# Designing a minibinder against the sulfur carrier protein ThiS

The target is ThiS from the Bacteroidota/Chlorobiota group, a small protein that carries sulfur in thiamine biosynthesis. The binder is a helical miniprotein of 94 residues. Every structure and binding outcome here comes from computation, not from measurement.

Target sequence: MKVRVNSEKYELNDGDRVIALLKRLDLEGKKGFAVAVNAEVVPRSRWSDFLLHEEDEIIIISAAQGG

Starting design: NMKIKKLKKKLEKLKNQLVPIIDRYYKSRGRVIPKHIKEIYVEAMKDSDDPVAFFPGMDEKDAKKLKKTMKKYRKVKKKLEKEEKKEKKKELNQ

The two are predicted to dock like this:
């Protein structure tokens, strides 16, 4: 399935959850960032359970993106 | 539940203090940020020891306000999460 992360397209496996995306982006275990899916903030406690779908719009904000 | 309501109200008040700071930062750079993006920033800053790092070059007066307000926000958010955890455990055990 394809999703958008900060306007860039990413290919994921069907049934992937937010945590799988974060692992791919090397963000799992890092602090100081937040994730939203379709304008809904997904808290850290929900990352392992939050299911992603085709064409989901994901926004990730961290201090490293301030540049 | 009364505690949870009070804490949620405090968080909203603090969030409303943070929004103009973020708006000023981006407006000075010719940008307008949607409300939901500002809320994502607040959530990201909650987990950060240095919330000013999200806004390089922020005016020093606003940076000071941001730090101070985020310290308060973080404390209240921790309390709320603790109280919500207690309520959830009570429901599961009952």
């Amino acid at each position: 399935m394809k999703v958008r992360v900060n306007s860039e397209k990413y290919e994921l496996n069907d049934g992937d959850r937010v945590i799988a995306l974060l692992k791919r982006l090397d963000l799992e275990g890092k602090k100081g960032f937040a994730v939203a899916v379709n304008a809904e903030v997904v808290p850290r406690s929900r990352w392992s359970d939050f299911l992603l779908h085709e064409e989901d719009e994901i926004i990730i904000i961290s201090a490293a993106q301030g540049g | 539940n009364m505690k949870i309501k009070k804490l949620k109200k405090k968080l909203e008040k603090l969030k409303n203090q943070l929004v103009p700071i973020i708006d000023r930062y981006y407006k000075s750079r010719g940008r307008v940020i949607p409300k939901h993006i500002k809320e994502i920033y607040v959530e990201a800053m909650k987990d950060s020891d240095d919330p000013v790092a999200f806004f390089p070059g922020m005016d020093e007066k606003d940076a000071k306000k941001l730090k101070k307000t985020m310290k308060k926000y973080r404390k209240v958010k921790k309390k709320l999460e603790k109280e919500e955890k207690k309520e959830k455990k009570k429901e599961l055990n009952q």

The starting design lays its second helix across the target's strands and neighboring loops. At the center, binder I40 rests on target A34, A36, I59 and I61. Binder I37 and Y41 meet target I59 and I61 respectively, and binder H36 sits against target A39. Farther along, binder E43 touches target A34 and V41, while binder A44 lies against target F33 and A34. From the following loop, binder F54 covers target G32, I61, S62 and A63.

Each step makes one or more mutations in the binder and compares the result with the best design so far.

## Step 1: Y41F/A53E/F54Y

With Y41F/A53E/F54Y, the design is less likely to bind, by the model. No reliable pose emerges, so only the old contacts can guide us. Binder Y41 loses a hydroxyl beside target I61, binder F54 gains one over target G32 and I61 to A63, and position 53 acquires a charge where it grazed target A63. Burying an unpartnered polar group could be costly, but these effects cannot be separated. The starting design stays.

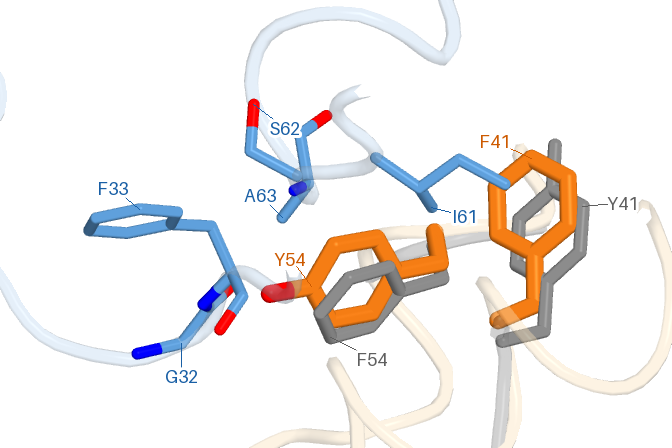
F54Y and Y41F laid onto the earlier pose near target G32, I61, S62 and A63, with old side chains gray, new ones orange and target residues blue. Here and below, any dashes link polar atoms that lie close in one sampled model; the text goes by what most predictions agree on, which may be fewer bonds.

## Step 2: P56T

P56T gives a predicted loss and is dropped. Binder P56 has no lasting contact with the target, yet the variant cannot be placed with confidence. The contacts do not explain this. Proline restricts the backbone, so it may help shape the loop that presents binder F54.

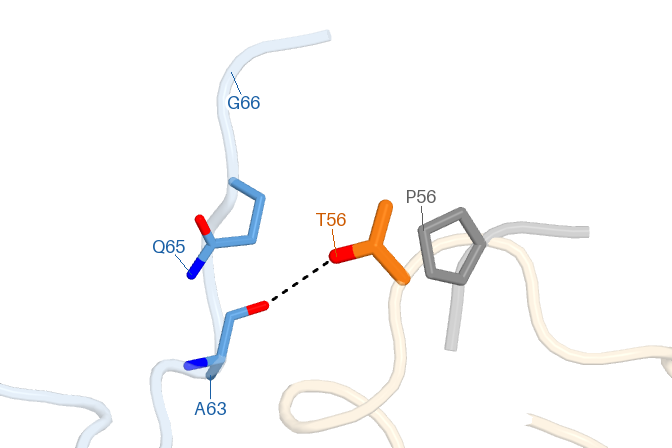
P56T with target A63, Q65 and G66.

## Step 3: I40Y/A44G/A53L

After I40Y/A44G/A53L, the modelled interaction gets much weaker, with no dependable pose. Tyrosine may be too large for the space that binder I40 fills over the target's strands. Glycine removes the methyl group facing target F33 and A34 and tends to loosen a helix, while leucine adds bulk near target A63. Any of these could contribute, and none is kept.

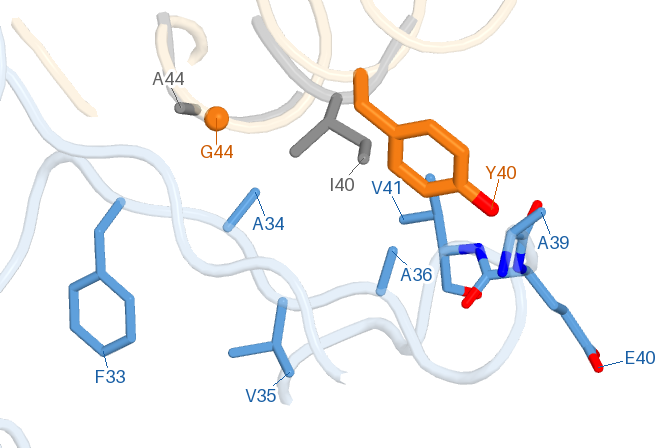
I40Y and A44G laid onto the earlier pose, with target F33 to A36 and A39 to V41.

## Step 4: E43Y/D47Y

The pair E43Y/D47Y brings a predicted loss. Binder E43 lay against target A34 and V41, and binder D47 brushed target K31 to F33 and R44. Two large rings on successive helical turns may crowd this edge, and both acidic groups near the target's arginine disappear. Without a trustworthy pose, these remain guesses. The starting design stands.

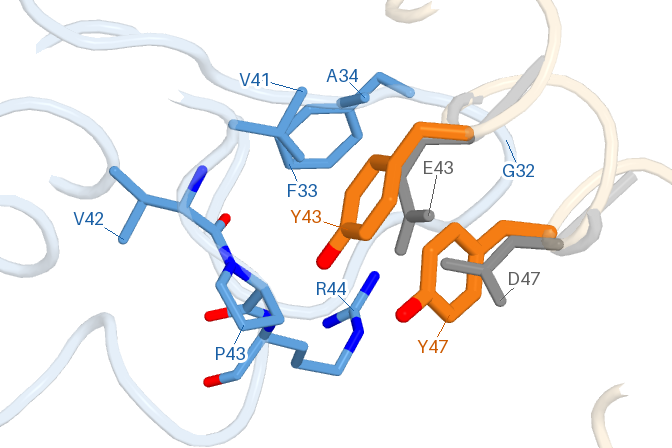
D47Y and E43Y laid onto the earlier pose, with target G32 to A34 and V41 to R44.

## Step 5: Y41L/A44E

Y41L/A44E makes the design far less likely to bind, by the model, and leaves its placement uncertain. Leucine removes the ring that met target I61. Glutamate puts a long, charged side chain where a methyl group sat against target F33 and A34, which seems a poor match for a close nonpolar contact. Its separate effect is unknown, and both mutations are discarded.

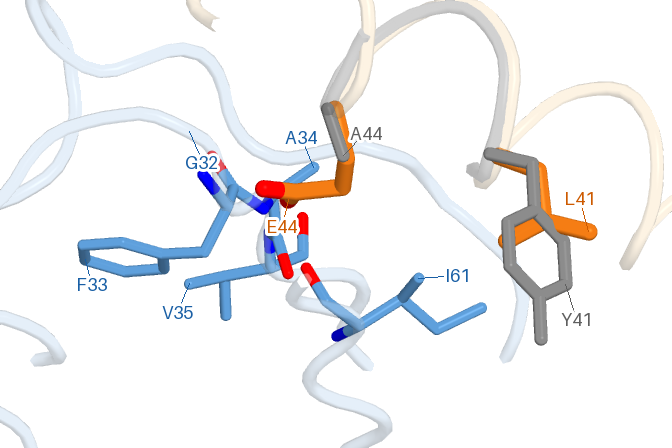
A44E and Y41L laid onto the earlier pose, with target G32 to V35 and I61.

## Step 6: H36F/D47T

With H36F/D47T, the modelled interaction gets stronger. Binder F36 keeps the histidine's contact with target A39 and also reaches target I59, a natural partner for a nonpolar ring.

At the other end of the helix, binder D47 had only skimmed the surface. T47 settles against target K31 and R44, and it hydrogen-bonds to R44 and to the backbone of target G32, including a bond between the two main chains. Threonine suits such an edge because it offers both a methyl group and a hydroxyl. Either mutation could account for the gain, and both are carried forward.

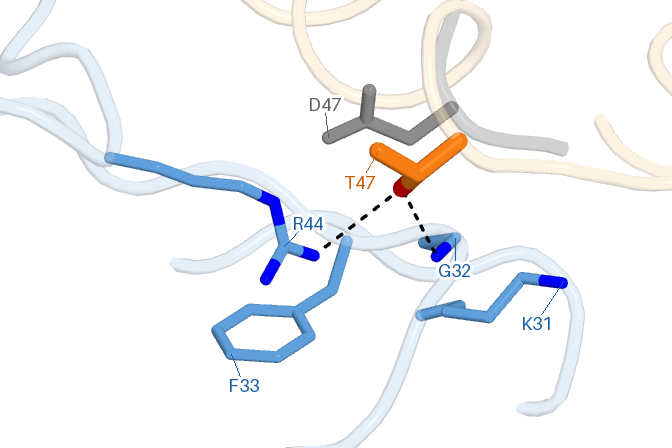
D47T with target K31, G32, F33 and R44.

## Step 7: I40A

I40A produces a predicted gain and joins the best design so far. Binder I40 touched target A34, A36, I59 and I61, whereas alanine retains only I61. Meanwhile, binder F36 gains contact with target A36. A plausible reading is that the smaller side chain, which also favors a helix, lets its neighbors seat better. A residue with many contacts can still be larger than its site prefers.

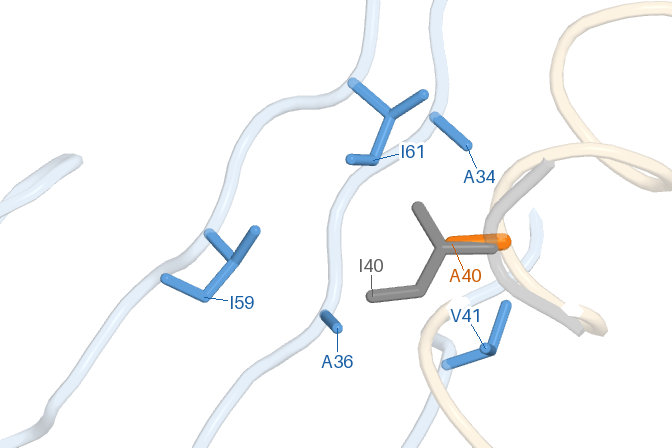
I40A with target A34, A36, V41, I59 and I61.

## Step 8: I37F

The I37F variant is less likely to bind, by the model. Phenylalanine meets target I59 and I61, just as isoleucine did, so a change of partners is not the explanation. The rigid ring may fit these branched side chains less comfortably. The binder keeps I37.

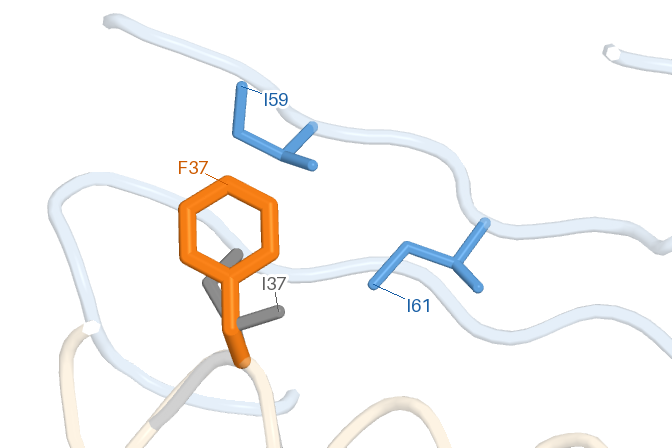
I37F with target I59 and I61.

## Step 9: K46S/P51V/K77L

K46S/P51V/K77L yields a predicted gain, and all three are kept. None of these binder positions holds a steady contact with the target before or after. Elsewhere, binder E43 gains a hydrogen bond to the backbone of target R44, and binder F54 loses touch with target I61. The effect therefore seems indirect, perhaps through the binder's shape or reduced positive charge, and cannot be assigned to one mutation.

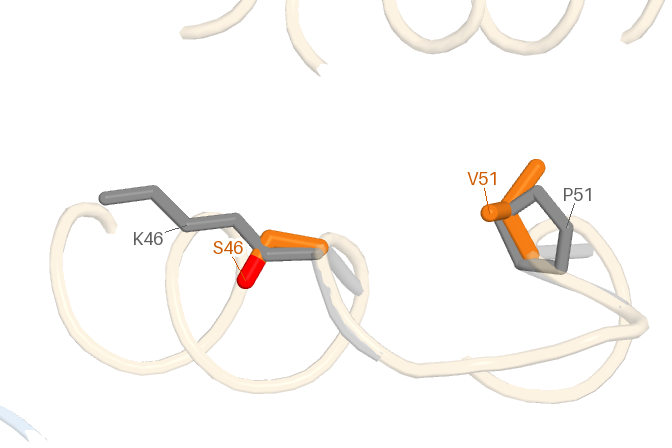
K46S and P51V, with no target residue close enough to be drawn.

## Step 10: I37L/E43Q/T47V

Under I37L/E43Q/T47V, the modelled interaction gets much weaker. Binder L37 still meets target I59 and I61. Binder Q43 keeps target A34 and V41, but loses the glutamate's contact with target P43 and its hydrogen bond to the backbone of target R44.

Binder V47 touches target R44 instead of K31. It has a main-chain hydrogen bond with target G32, but lacks the hydroxyl that lets threonine bond through its side chain. Together, these changes suggest that polar groups matter at this edge, though leucine's shape may also contribute. All three are set aside.

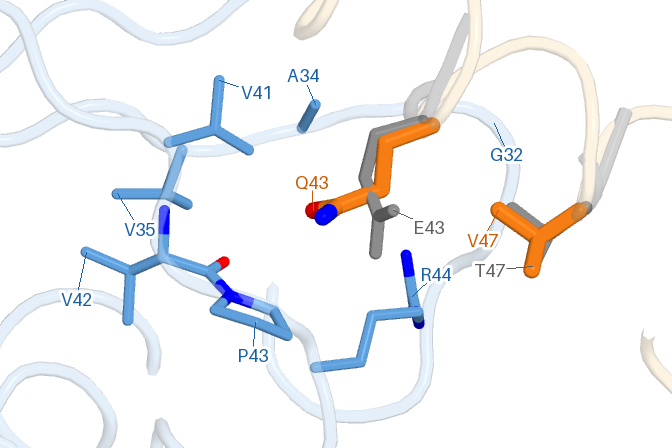
E43Q and T47V with target G32, A34, V35 and V41 to R44.

## Step 11: V19F/E39A/R74Q

The design carrying V19F/E39A/R74Q is more likely to bind, by the model, and becomes the best design so far. Binder position 39 only grazes target V41, whether as glutamate or alanine. Positions 19 and 74, in the binder's first and third helices, make no lasting target contact. The interface offers no clear explanation, although better support for the binder's fold is possible.

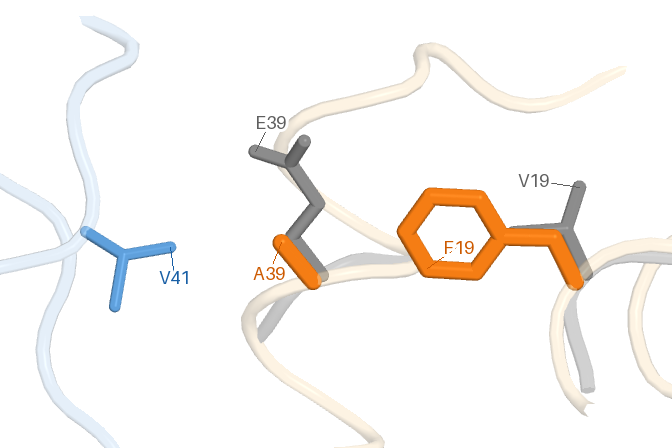
E39A and V19F, with target V41.

## Step 12: F36Y/A44L/F54L

F36Y/A44L/F54L causes a large predicted loss. Binder Y36 keeps target A36 and A39 but no longer reaches I59. Binder L44 leaves target A34 and lies against G32, F33 and S62. Binder L54 gives up target G32 and S62, retaining A63 and adding a main-chain hydrogen bond with A64.

The whole pose shifts. Binder I37 loses target I59, and binder T47 loses both target K31 and its hydrogen bond to the G32 backbone. Leucine at position 44 may wedge the helix out of place, although the other mutations could share responsibility. The variant is not kept.

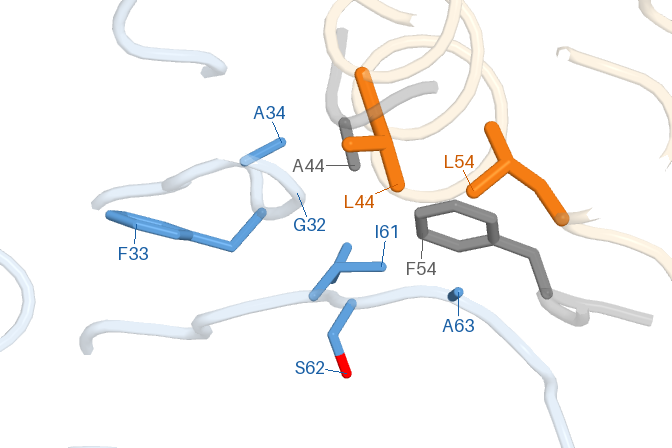
A44L and F54L with target G32 to A34 and I61 to A63.

## Step 13: F36M/E43D/A44I

F36M/E43D/A44I leaves the design far less likely to bind, by the model, with no reliable pose to inspect. Flexible methionine replaces the ring that covered target A36, A39 and I59. Aspartate keeps the negative charge but may be too short to reach the backbone of target R44. Isoleucine adds branched bulk against target F33 and A34. The cause is unresolved, and the best design so far stands.

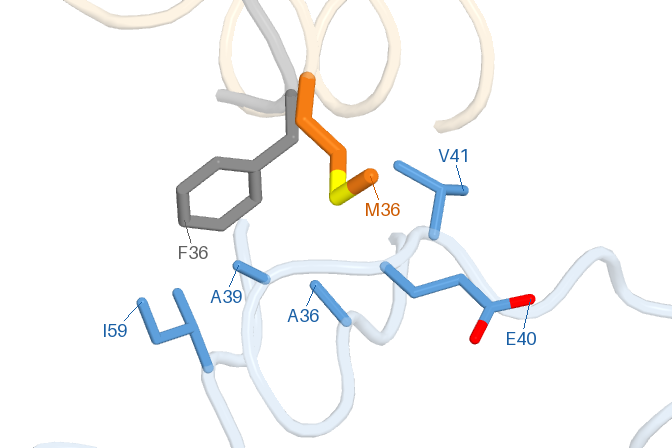
F36M laid onto the earlier pose, with target A36, A39, E40, V41 and I59.

## Step 14: S48A

S48A leaves the modelled interaction about as strong as before. Serine and alanine both just brush target G32, suggesting that the hydroxyl contributes little here. The binder retains S48.

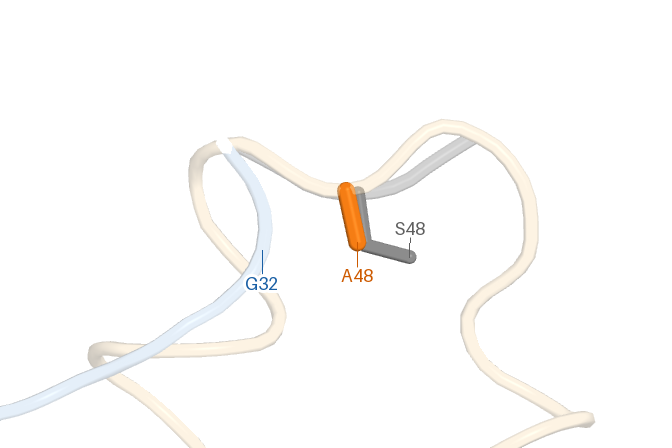
S48A with target G32.

## Step 15: D50N/K88A/E91L

For D50N/K88A/E91L, there is no clear predicted gain or loss. Binder position 50 lies in a loop and positions 88 and 91 in the third helix, all without steady target contact in either design. Removing these charges together appears to matter little, and the mutations are not adopted.

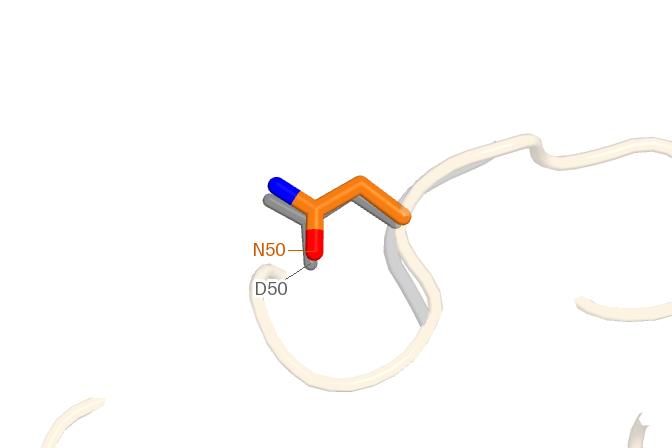
D50N, with no target residue near enough to be shown.

## Step 16: I33V

With I33V, the design is about as likely to bind, by the model. The mutation trims a methyl group from a binder loop residue that has no lasting target contact in either form. Isoleucine stays.

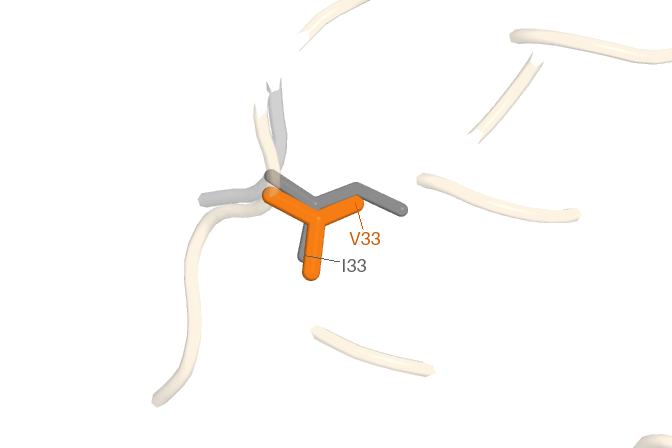
I33V, with no target residue close enough to be drawn.

## Step 17: I33V/K88A

Combining I33V/K88A leaves the modelled interaction essentially unchanged. Neither binder position engages the target steadily before or after, consistent with steps 15 and 16. Neither mutation is carried forward.

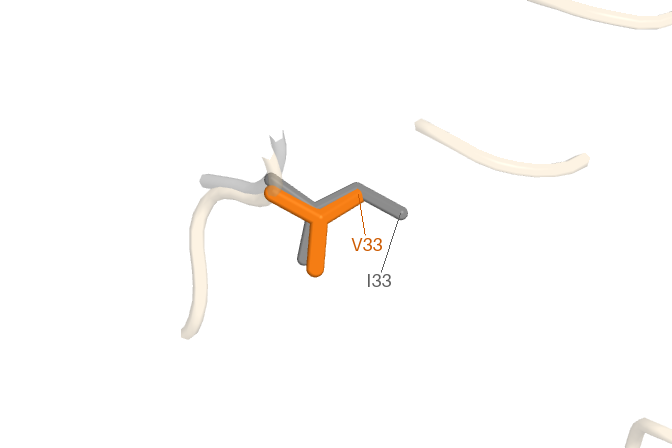
I33V, with no target residue near enough to appear.

## The final design

The best design overall comes from step 11 and carries V19F/H36F/E39A/I40A/K46S/D47T/P51V/R74Q/K77L. It is far more likely to bind than the starting design, by the model, and its interface is predicted with confidence.

Final sequence: NMKIKKLKKKLEKLKNQLFPIIDRYYKSRGRVIPKFIKAAYVEAMSTSDDVVAFFPGMDEKDAKKLKKTMKKYQKVLKKLEKEEKKEKKKELNQ

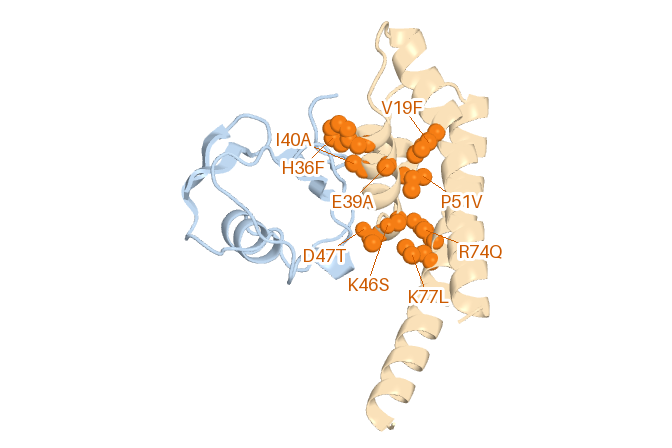
The whole final complex, with the target pale blue, the binder pale orange and side chains that differ from the start as orange spheres.

## What this target wants from a binder

The predictions favor a helix with small side chains at the center of its binding face and larger nonpolar ones alongside. Binder A40 meets target I61, and binder A44 lies against target F33 and A34. Around them, binder F36 covers target A36, A39 and I59, binder I37 meets I59, and binder Y41 meets I61. From the loop, binder F54 rests on target G32, S62 and A63.

At the edge, the predictions favor side chains that both pack and hydrogen-bond. Binder E43 lies along target A34, V41 and P43 and bonds to the backbone of target R44. Binder T47 touches target K31 and R44 and bonds to R44 and the G32 backbone.

Single mutations argue against isoleucine at binder position 40, phenylalanine at 37 and threonine in place of P56. Every replacement of binder A44 accompanies a large predicted loss, though always alongside other mutations. With the same caveat, the predictions disfavor replacing binder F36, Y41, E43 or F54, or removing the hydroxyl of T47.